The target is an antitoxin Xre/MbcA/ParS-like toxin-binding domain-containing protein from Pseudomonadota.

Target sequence: MLALQPVDTAVTAFRPDPITQDEAAAMFRAVLNLFGKWELTDEQAATLLDMPVRSYRRWKAEGPGRVSRDGRARLSNLMGIHKALRIIFSEATRGYAWIRPANDAFGGSSALDVMLGGELTDIMRVRRYLDAERGGW

Starting minibinder sequence: SKEEIEEVIDLVIMFYRMDEDFNKSIKLENSDISVLFTKEEGGIDIRITKGSRTLDIRIINFSSELLEKTLEEFL

Predicted complex (target, then binder):
């Protein structure tokens, strides 16, 4: 029996690693720093994380509790936005400022206004735009 | 400094779980520190440079406590 399997050097896409609680806590702290750079109010920050503002303030003061699947997805996409801004803009402050001006890519809304729509897909829309800019020209 | 350590950790968590090919050097905001990220099989390698000093770390499993301790000794 002569059966040869192709050599596969690619990382398999069928084995996703779950985000640990330590990673989720580190992501939350990093996202807090991003929100500080963006000068968001607590209400705006809570909207992006789909949290009651009182819960957001508690997490900020005392550290995060258990992060839901939706919360992890929101944190992951916000980190992806942060990463893209640090890649695209050599001066980090220009990257942080990018979210506020009116933007033709969003029909005249700012990227911040898009994200404040509060749905995960709103955040993903901004993340996908930035990923195309850094990778696609 | 504590701010420098925190920024490095933030950069590490940004790049640690991103499933992309990358070799990217990122300079810290208000510091002479740069961090080079290299995707490796099973993890990432990071090279932290401050002036003429370098620290190389291989990260297979993220641990904020271990990373902070290591960075405190270097920075």
């Amino acid at each position: 029996m002569l059966a040869l399997q192709p050599v596969d050097t690619a990382v398999t896409a069928f084995r996703p690693d779950p985000i640990t609680q330590d990673e989720a806590a580190a992501m939350f702290r990093a996202v807090l720093n991003l929100f500080g750079k963006w000068e968001l109010t607590d209400e705006q920050a809570a909207t992006l994380l789909d949290m009651p503002v009182r819960s957001y303030r508690r997490w900020k003061a005392e550290g995060p509790g258990r992060v839901s699947r939706d919360g992890r997805a929101r944190l992951s996409n916000l980190m992806g936005i942060h990463k893209a801004l640090r890649i695209i803009f050599s001066e980090a402050t220009r990257g942080y400022a990018w979210i506020r001006p009116a933007n033709d890519a969003f029909g005249g809304s700012s990227a911040l206004d898009v994200m404040l729509g509060g749905e995960l897909t709103d955040i993903m829309r901004v993340r996908r735009y930035l990923d195309a800019e850094r990778g696609g020209w | 400094s504590k701010e420098e350590i925190e920024e490095v950790i933030d950069l590490v968590i940004m790049f640690y779980r991103m499933d992309e090919d990358f070799n990217k050097s990122i300079k810290l905001e208000n510091s002479d520190i740069s961090v080079l990220f290299t995707k490796e099989e099973g993890g990432i390698d990071i090279r932290i440079t401050k002036g003429s000093r370098t620290l190389d770390i291989r990260i297979i499993n993220f641990s904020s406590e271990l990373l902070e301790k290591t960075l405190e000794e270097f920075l």

All structures and binding outcomes described here are computed predictions, and none comes from an experiment.

Round 1 introduces p.Lys24Gln in the binder's first strand, where the lysine only grazes target Ile87. The variant performs on a par with its parent, the starting design, in silico and is not retained. Gln24 rests against Ile87 and, in a shifted pose, binder Glu29 pairs with target Arg86 and binder Phe62 reaches target Asp22, without evident benefit.

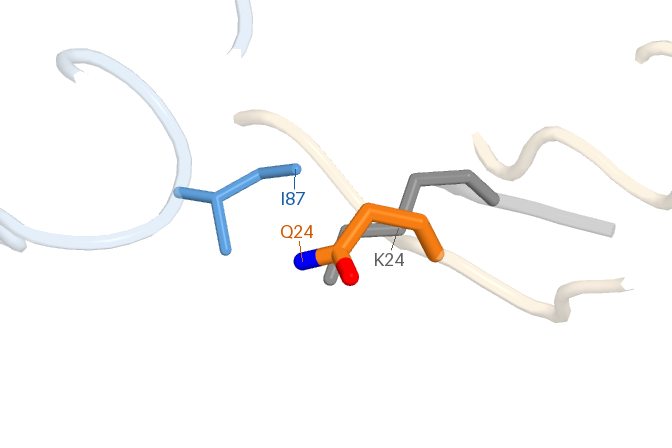
Binder p.Lys24Gln beside target Ile87, with the old side chain in gray, the new in orange and the target in blue. Dashes in these pictures mark polar contacts in a single prediction; the text follows the consensus of the predictions, so the two can differ.

Round 2 tests p.Glu7Asp/p.Lys24Gln, repeating the change near target Ile87 and shortening a first-helix glutamate that forms a salt bridge with target Arg86. The pair markedly underperforms the parent in silico. Gln24 again meets Ile87, but Asp7 has no stable partner. Since p.Lys24Gln alone is neutral, the lost bridge is a plausible cost in this background.

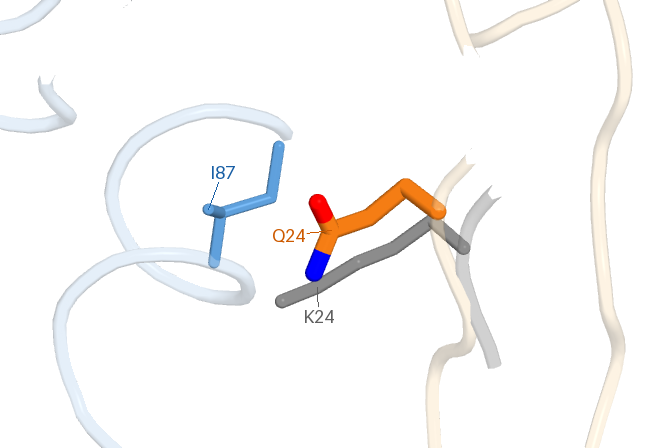
Binder p.Lys24Gln and target Ile87.

Round 3, p.Glu7Asp/p.Phe62Trp, alters the same partner of target Arg86 and a loop phenylalanine lying against target Glu23 and Ala26. The computed result is essentially unchanged, and the parent stays. Asp7 again lacks the bridge, while Trp62 additionally covers target Asp22, so a loss and a gain may cancel.

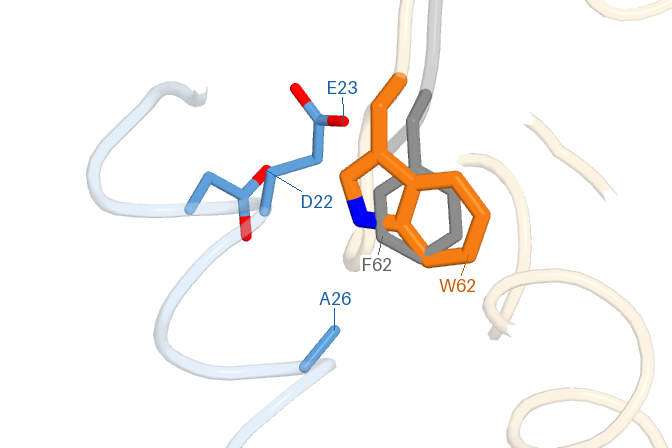
Binder p.Phe62Trp with target Asp22, Glu23 and Ala26.

Round 4 applies p.Leu28Tyr to a loop leucine in marginal contact with target Arg86. In silico, it underperforms by a wide margin. No reliable pose emerges; perhaps the loop cannot accommodate the larger, rigid ring.

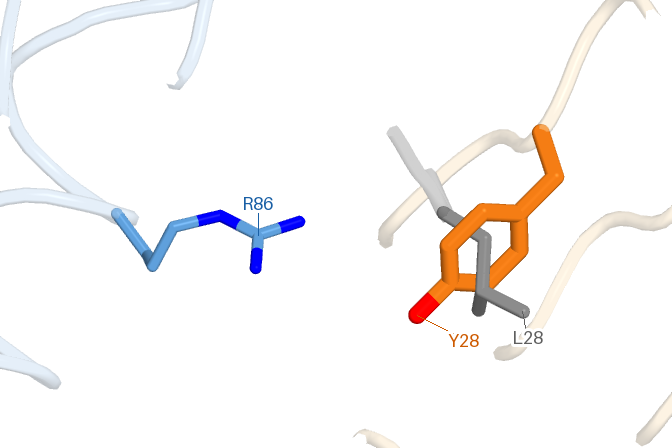
Binder p.Leu28Tyr, overlaid on the parent's pose, near target Arg86.

In round 5, p.Phe62Met replaces the ring that lies on target Glu23 and Ala26. The variant underperforms in silico. Met62 keeps only Glu23, and as the pose moves, binder Ile13 gains target Met79 while binder Arg17 leaves target Ile19. A flexible chain probably covers this helical surface less well than a flat ring.

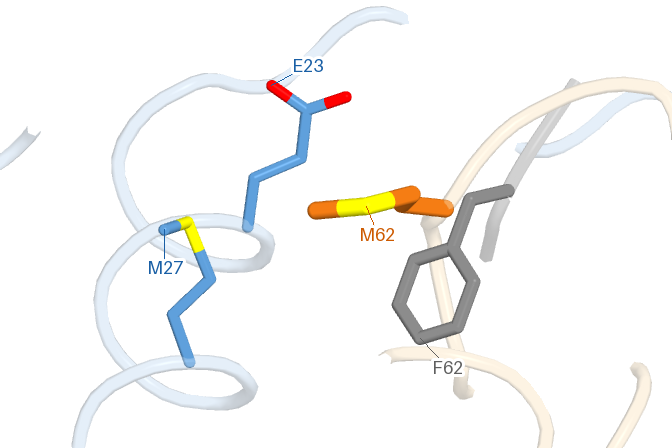
Binder p.Phe62Met with target Glu23 and Met27, the parent overlaid on the new pose.

Round 6 makes p.Phe15Met/p.Arg17Lys in the first helix. Binder Phe15 leans on target Lys83, while binder Arg17 pairs with target Glu23, touches target Asp17 and Ile19, and hydrogen-bonds to the target backbone at Asp17 and Pro18. This combination strongly underperforms in silico and cannot be placed with confidence. Lysine keeps the charge but lacks arginine's spread of hydrogen-bond donors, although losing the ring could matter as much.

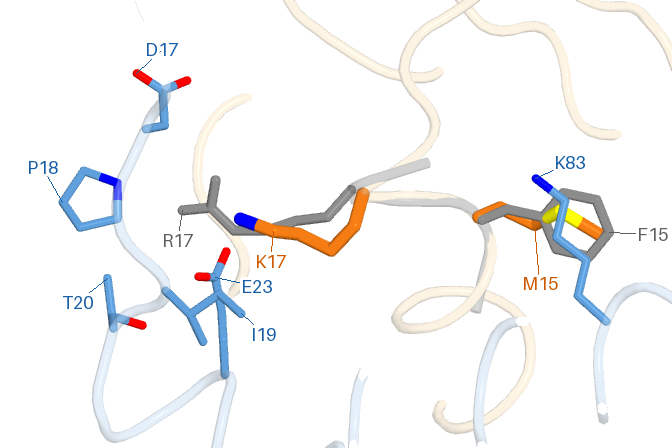
Binder p.Phe15Met/p.Arg17Lys on the parent's pose, with target Asp17 to Thr20, Glu23 and Lys83.

Round 7 examines p.Ile13Trp/p.Met14Gln in the same helix, where Ile13 contacts target Glu23 and Met27, and Met14 sits among target Met79, His82 and Lys83. The parent far outperforms this variant in silico. Its binding mode is unresolved; crowding by tryptophan and burial of a polar amide are both possible causes.

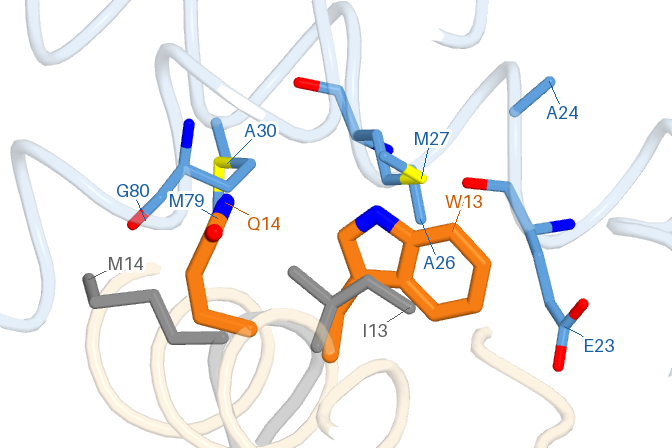
Binder p.Ile13Trp/p.Met14Gln on the parent's pose, with target residues including Glu23, Met27 and Met79.

Round 8, p.Glu6Asp/p.Glu29Asp, shortens two binder acids. Helical Glu6 skims target Arg29, whereas loop residue Glu29 bridges to target Lys37, touches target Ala92 and hydrogen-bonds to target Tyr96. The design underperforms in silico. In the altered pose, Asp6 has no lasting contact and Asp29 keeps only Lys37, suggesting that reach matters as well as charge.

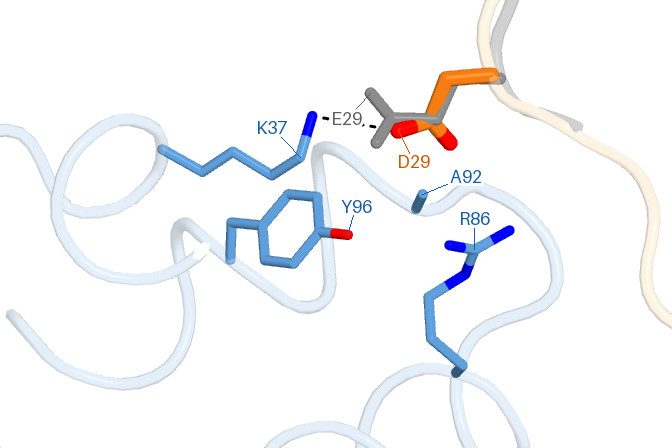
Binder p.Glu29Asp with target Lys37, Arg86, Ala92 and Tyr96.

Round 9 brings p.Val8Ala/p.Phe62Trp, changing a first-helix valine with no persistent target contact and the ring over target Glu23 and Ala26. It greatly outperforms the parent in silico and replaces it. Trp62 adds target Asp22, while Ala8 stays out of contact. The pose shifts, bringing binder Ile13 onto target Met79 and taking binder Arg17 off target Ile19. The broader ring probably helps, and alanine may let the helix settle differently, but this round cannot separate them.

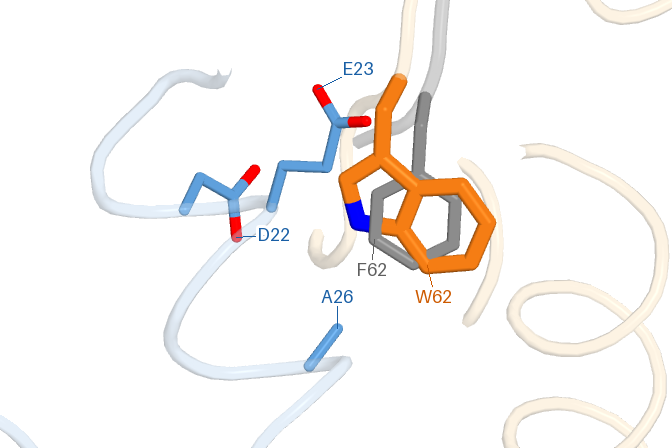
Binder p.Phe62Trp against target Asp22, Glu23 and Ala26.

Round 10 tests p.Phe22Ala/p.Glu65Lys. Binder Phe22, in the first strand, just brushes target Lys83, and Glu65, in the binder's second helix, has no regular target partner. The variant underperforms severely in silico and yields no dependable pose. The parent's contacts do not explain this; weakened internal packing or the charge reversal might.

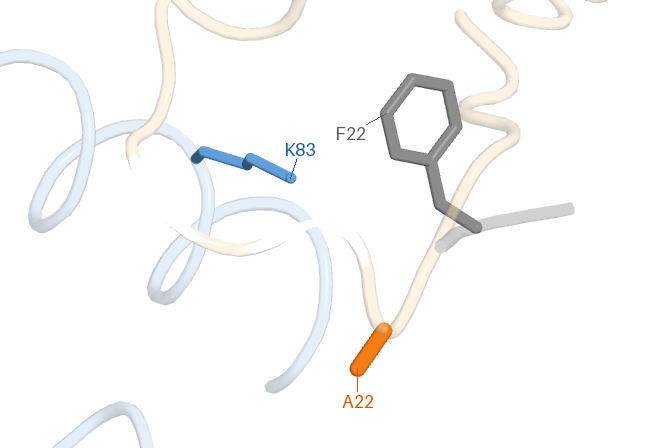
Binder p.Phe22Ala, overlaid on the parent's pose, near target Lys83.

Round 11, p.Glu7Asp/p.Met18Ser, changes the acid paired with target Arg86 and a loop methionine resting on target Met79 and Lys83. The design outperforms in silico and becomes the parent. Asp7 now holds the Arg86 bridge, and Ser18 hydrogen-bonds to Lys83. A hydroxyl may suit that lysine, and the pose adopted in round 9 may put the shorter acid within reach, though neither change is isolated.

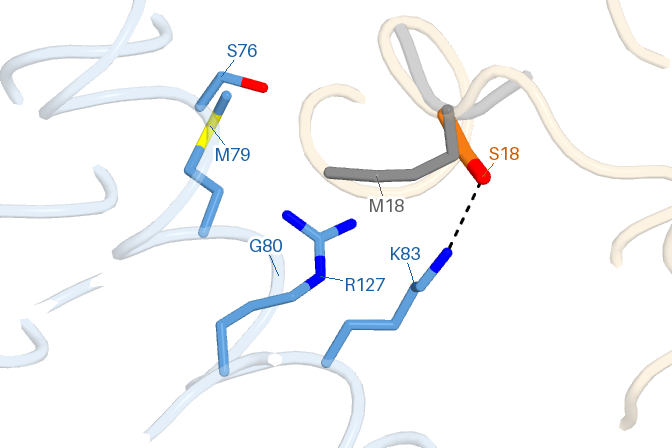
Binder p.Met18Ser with target Ser76, Met79, Gly80, Lys83 and Arg127.

In round 12, p.Leu11Tyr enlarges a first-helix leucine that lies against target Arg86. It underperforms heavily in silico. Tyr11 adds a hydrogen bond to Arg86 and binder Asp10 pairs with target Arg29, but the pose moves: binder Asp7, Ile13 and Ile26 lose target Arg86, Met79 and Ile87, respectively. The bulky ring appears to displace more useful contacts than it supplies.

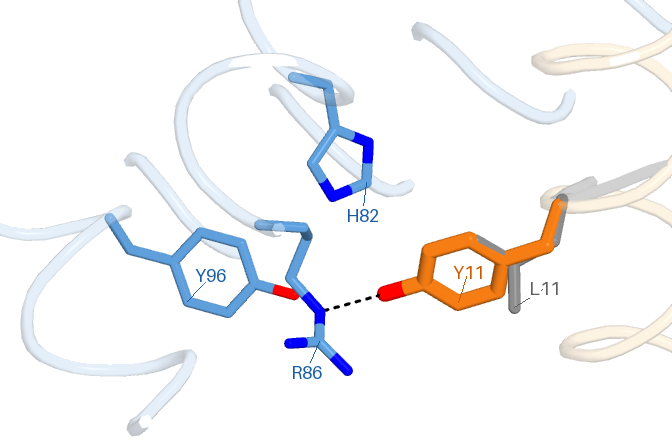
Binder p.Leu11Tyr with target His82, Arg86 and Tyr96, the parent overlaid on the new pose.

Round 13, p.Phe15Tyr, adds a hydroxyl to the ring on target Lys83. In silico, the variant substantially underperforms. Tyr15 keeps Lys83, yet binder Asp7, Leu11 and Ile26 all lose their contacts with target Arg86. The polar addition may disturb the close packing around that arginine.

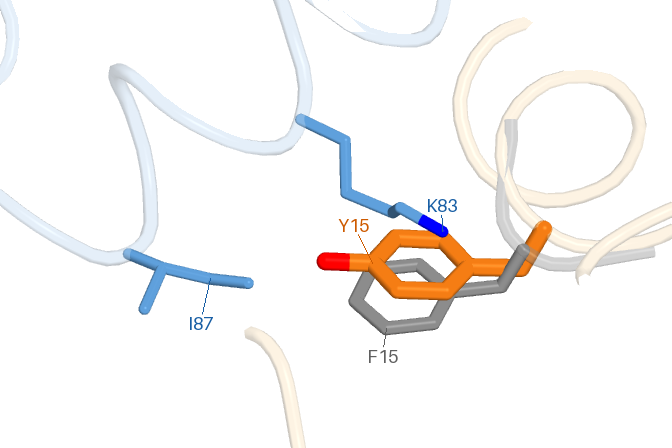
Binder p.Phe15Tyr with target Lys83 and Ile87.

Round 14 introduces p.Asp7Glu/p.Asp10Ser in the first helix, where Asp7 pairs with target Arg86 and Asp10 contacts target Ala30 and Asn33, hydrogen-bonding to the latter. The parent outperforms it widely in silico. The bridge and hydrogen bond survive, but Ser10 no longer nestles against Asn33, and binder Leu11 and Ile26 lose target Arg86 and Ile87, respectively. Looser packing, or the missing charge near target Arg29, may be responsible.

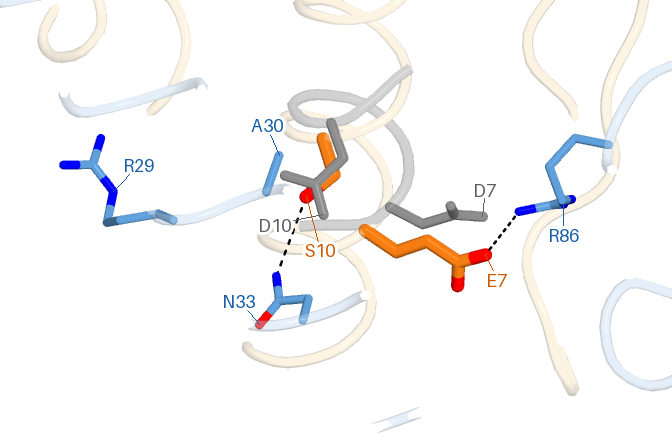
Binder p.Asp7Glu/p.Asp10Ser with target Arg29, Ala30, Asn33 and Arg86.

Round 15 revisits p.Lys24Gln, with the strand lysine now lacking any stable target contact. The variant outperforms the parent in silico and is carried forward. Gln24 lies against target Ile87, and binder Glu6 gains target Asn33. A neutral amide may sit more easily beside a hydrophobic residue, although round 1 indicates that the benefit depends on the rest of the binder.

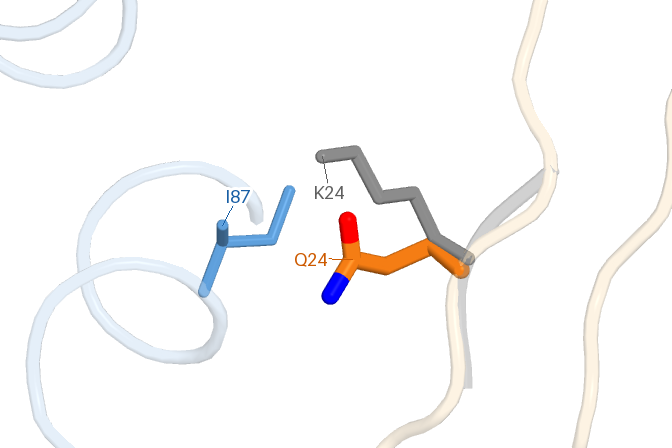
Binder p.Lys24Gln next to target Ile87.

Round 16, p.Phe15Gln/p.Trp62His, replaces the ring on target Lys83 and the one spanning target Asp22, Glu23 and Ala26. The design underperforms sharply in silico, with no trustworthy pose. Both replacements are smaller and more polar, so lost hydrophobic surface at either site is a likely cause.

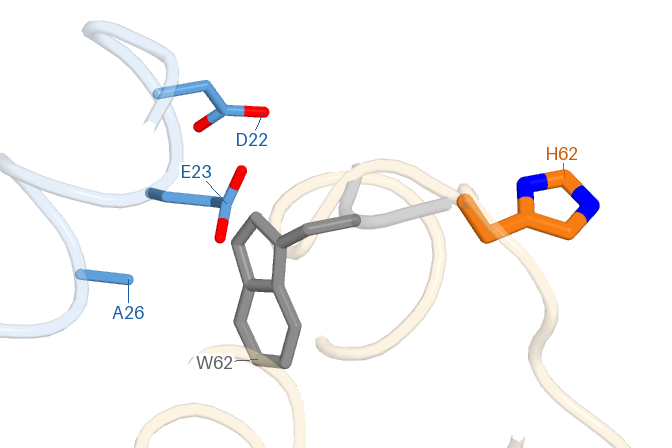
Binder p.Trp62His on the parent's pose, with target Asp22, Glu23 and Ala26.

Round 17 makes the single reversion p.Trp62Phe over target Asp22, Glu23 and Ala26. It underperforms in silico. Phe62 touches the same residues, and binder Asp10 and Ile13 gain target Arg29 and Glu23, respectively, but binder Glu6 and Asp10 lose their packing against target Asn33. This isolates a predicted benefit of tryptophan, probably from its broader face.

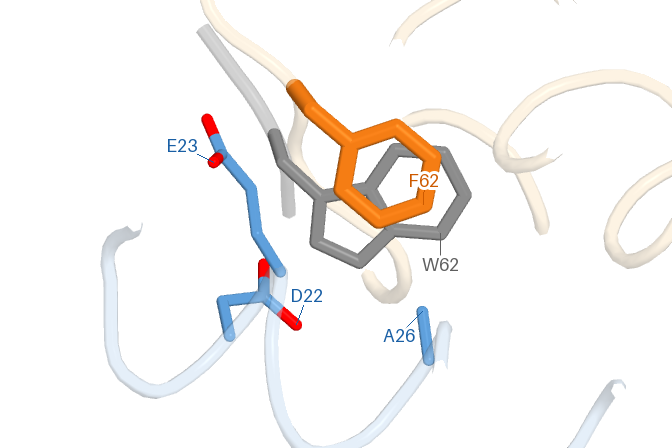
Binder p.Trp62Phe with target Asp22, Glu23 and Ala26.

Round 18 applies p.Ile9Met/p.Phe22Ile to first-helix and first-strand residues that make no consistent target contact. The parent outperforms the variant in silico. Neither new side chain engages the target, and binder Glu6 loses target Asn33. The contacts explain little, and an indirect effect through the binder's fold is possible.

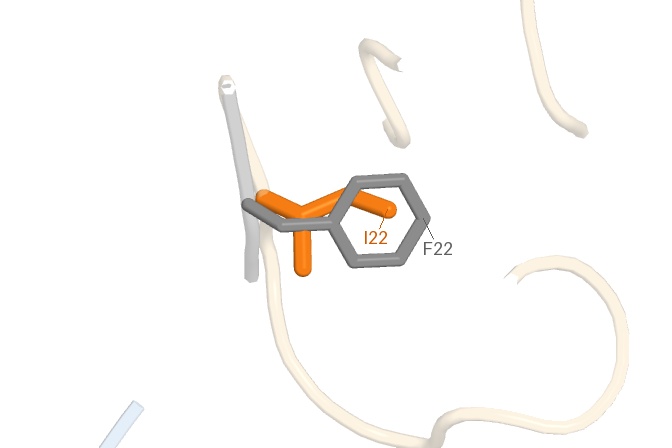
Binder p.Phe22Ile, the parent overlaid on the new pose, with no target residue near enough to draw.

The best design overall comes from round 15 and carries p.Glu7Asp/p.Val8Ala/p.Met18Ser/p.Lys24Gln/p.Phe62Trp. It far outperforms the starting design in silico, and its interface is predicted with confidence.

Final sequence: SKEEIEDAIDLVIMFYRSDEDFNQSIKLENSDISVLFTKEEGGIDIRITKGSRTLDIRIINWSSELLEKTLEEFL

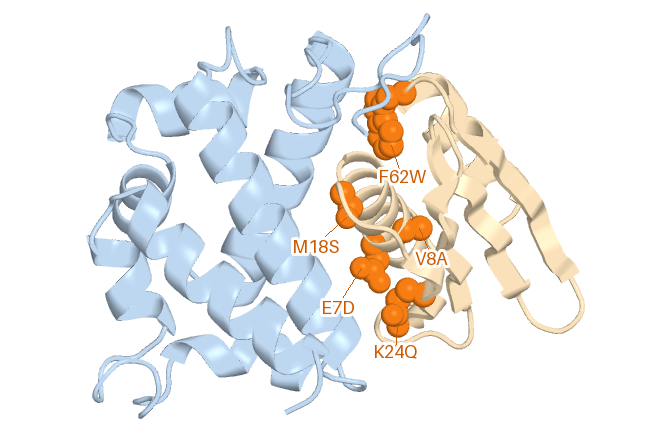
The final complex, with the target in pale blue, the binder in pale orange and side chains that differ from the start as orange spheres.

Against this target, the predictions favor a binder helix with a closely fitted hydrophobic face: Ile13 on target Ala26, Met27 and Met79, Met14 on target Met79, His82 and Lys83, and Phe15 on target Lys83. Charged binder residues flank it, with Asp10 hydrogen-bonding to target Asn33 and Arg17 pairing with target Glu23. Target Arg86 is best served by an acid at binder position 7, aliphatic side chains at 11 and 26, and a backbone hydrogen bond from 27.

Outside that helix, the favored binder has tryptophan at 62 across target Asp22, Glu23 and Ala26, glutamine at 24 beside target Ile87, and glutamates at 20, for target Lys83 and Arg134, and at 29, for target Lys37. Small residues at binder positions 8 and 18 are supported only in combination with other changes. The predictions disfavor tyrosine at binder positions 11, 15 and 28 and smaller side chains at 62. Paired changes also argue, less specifically, against shortening the acid at 29 or replacing binder Asp10, Ile13, Met14, Arg17 or Phe22, even though the last makes little or no contact with the target.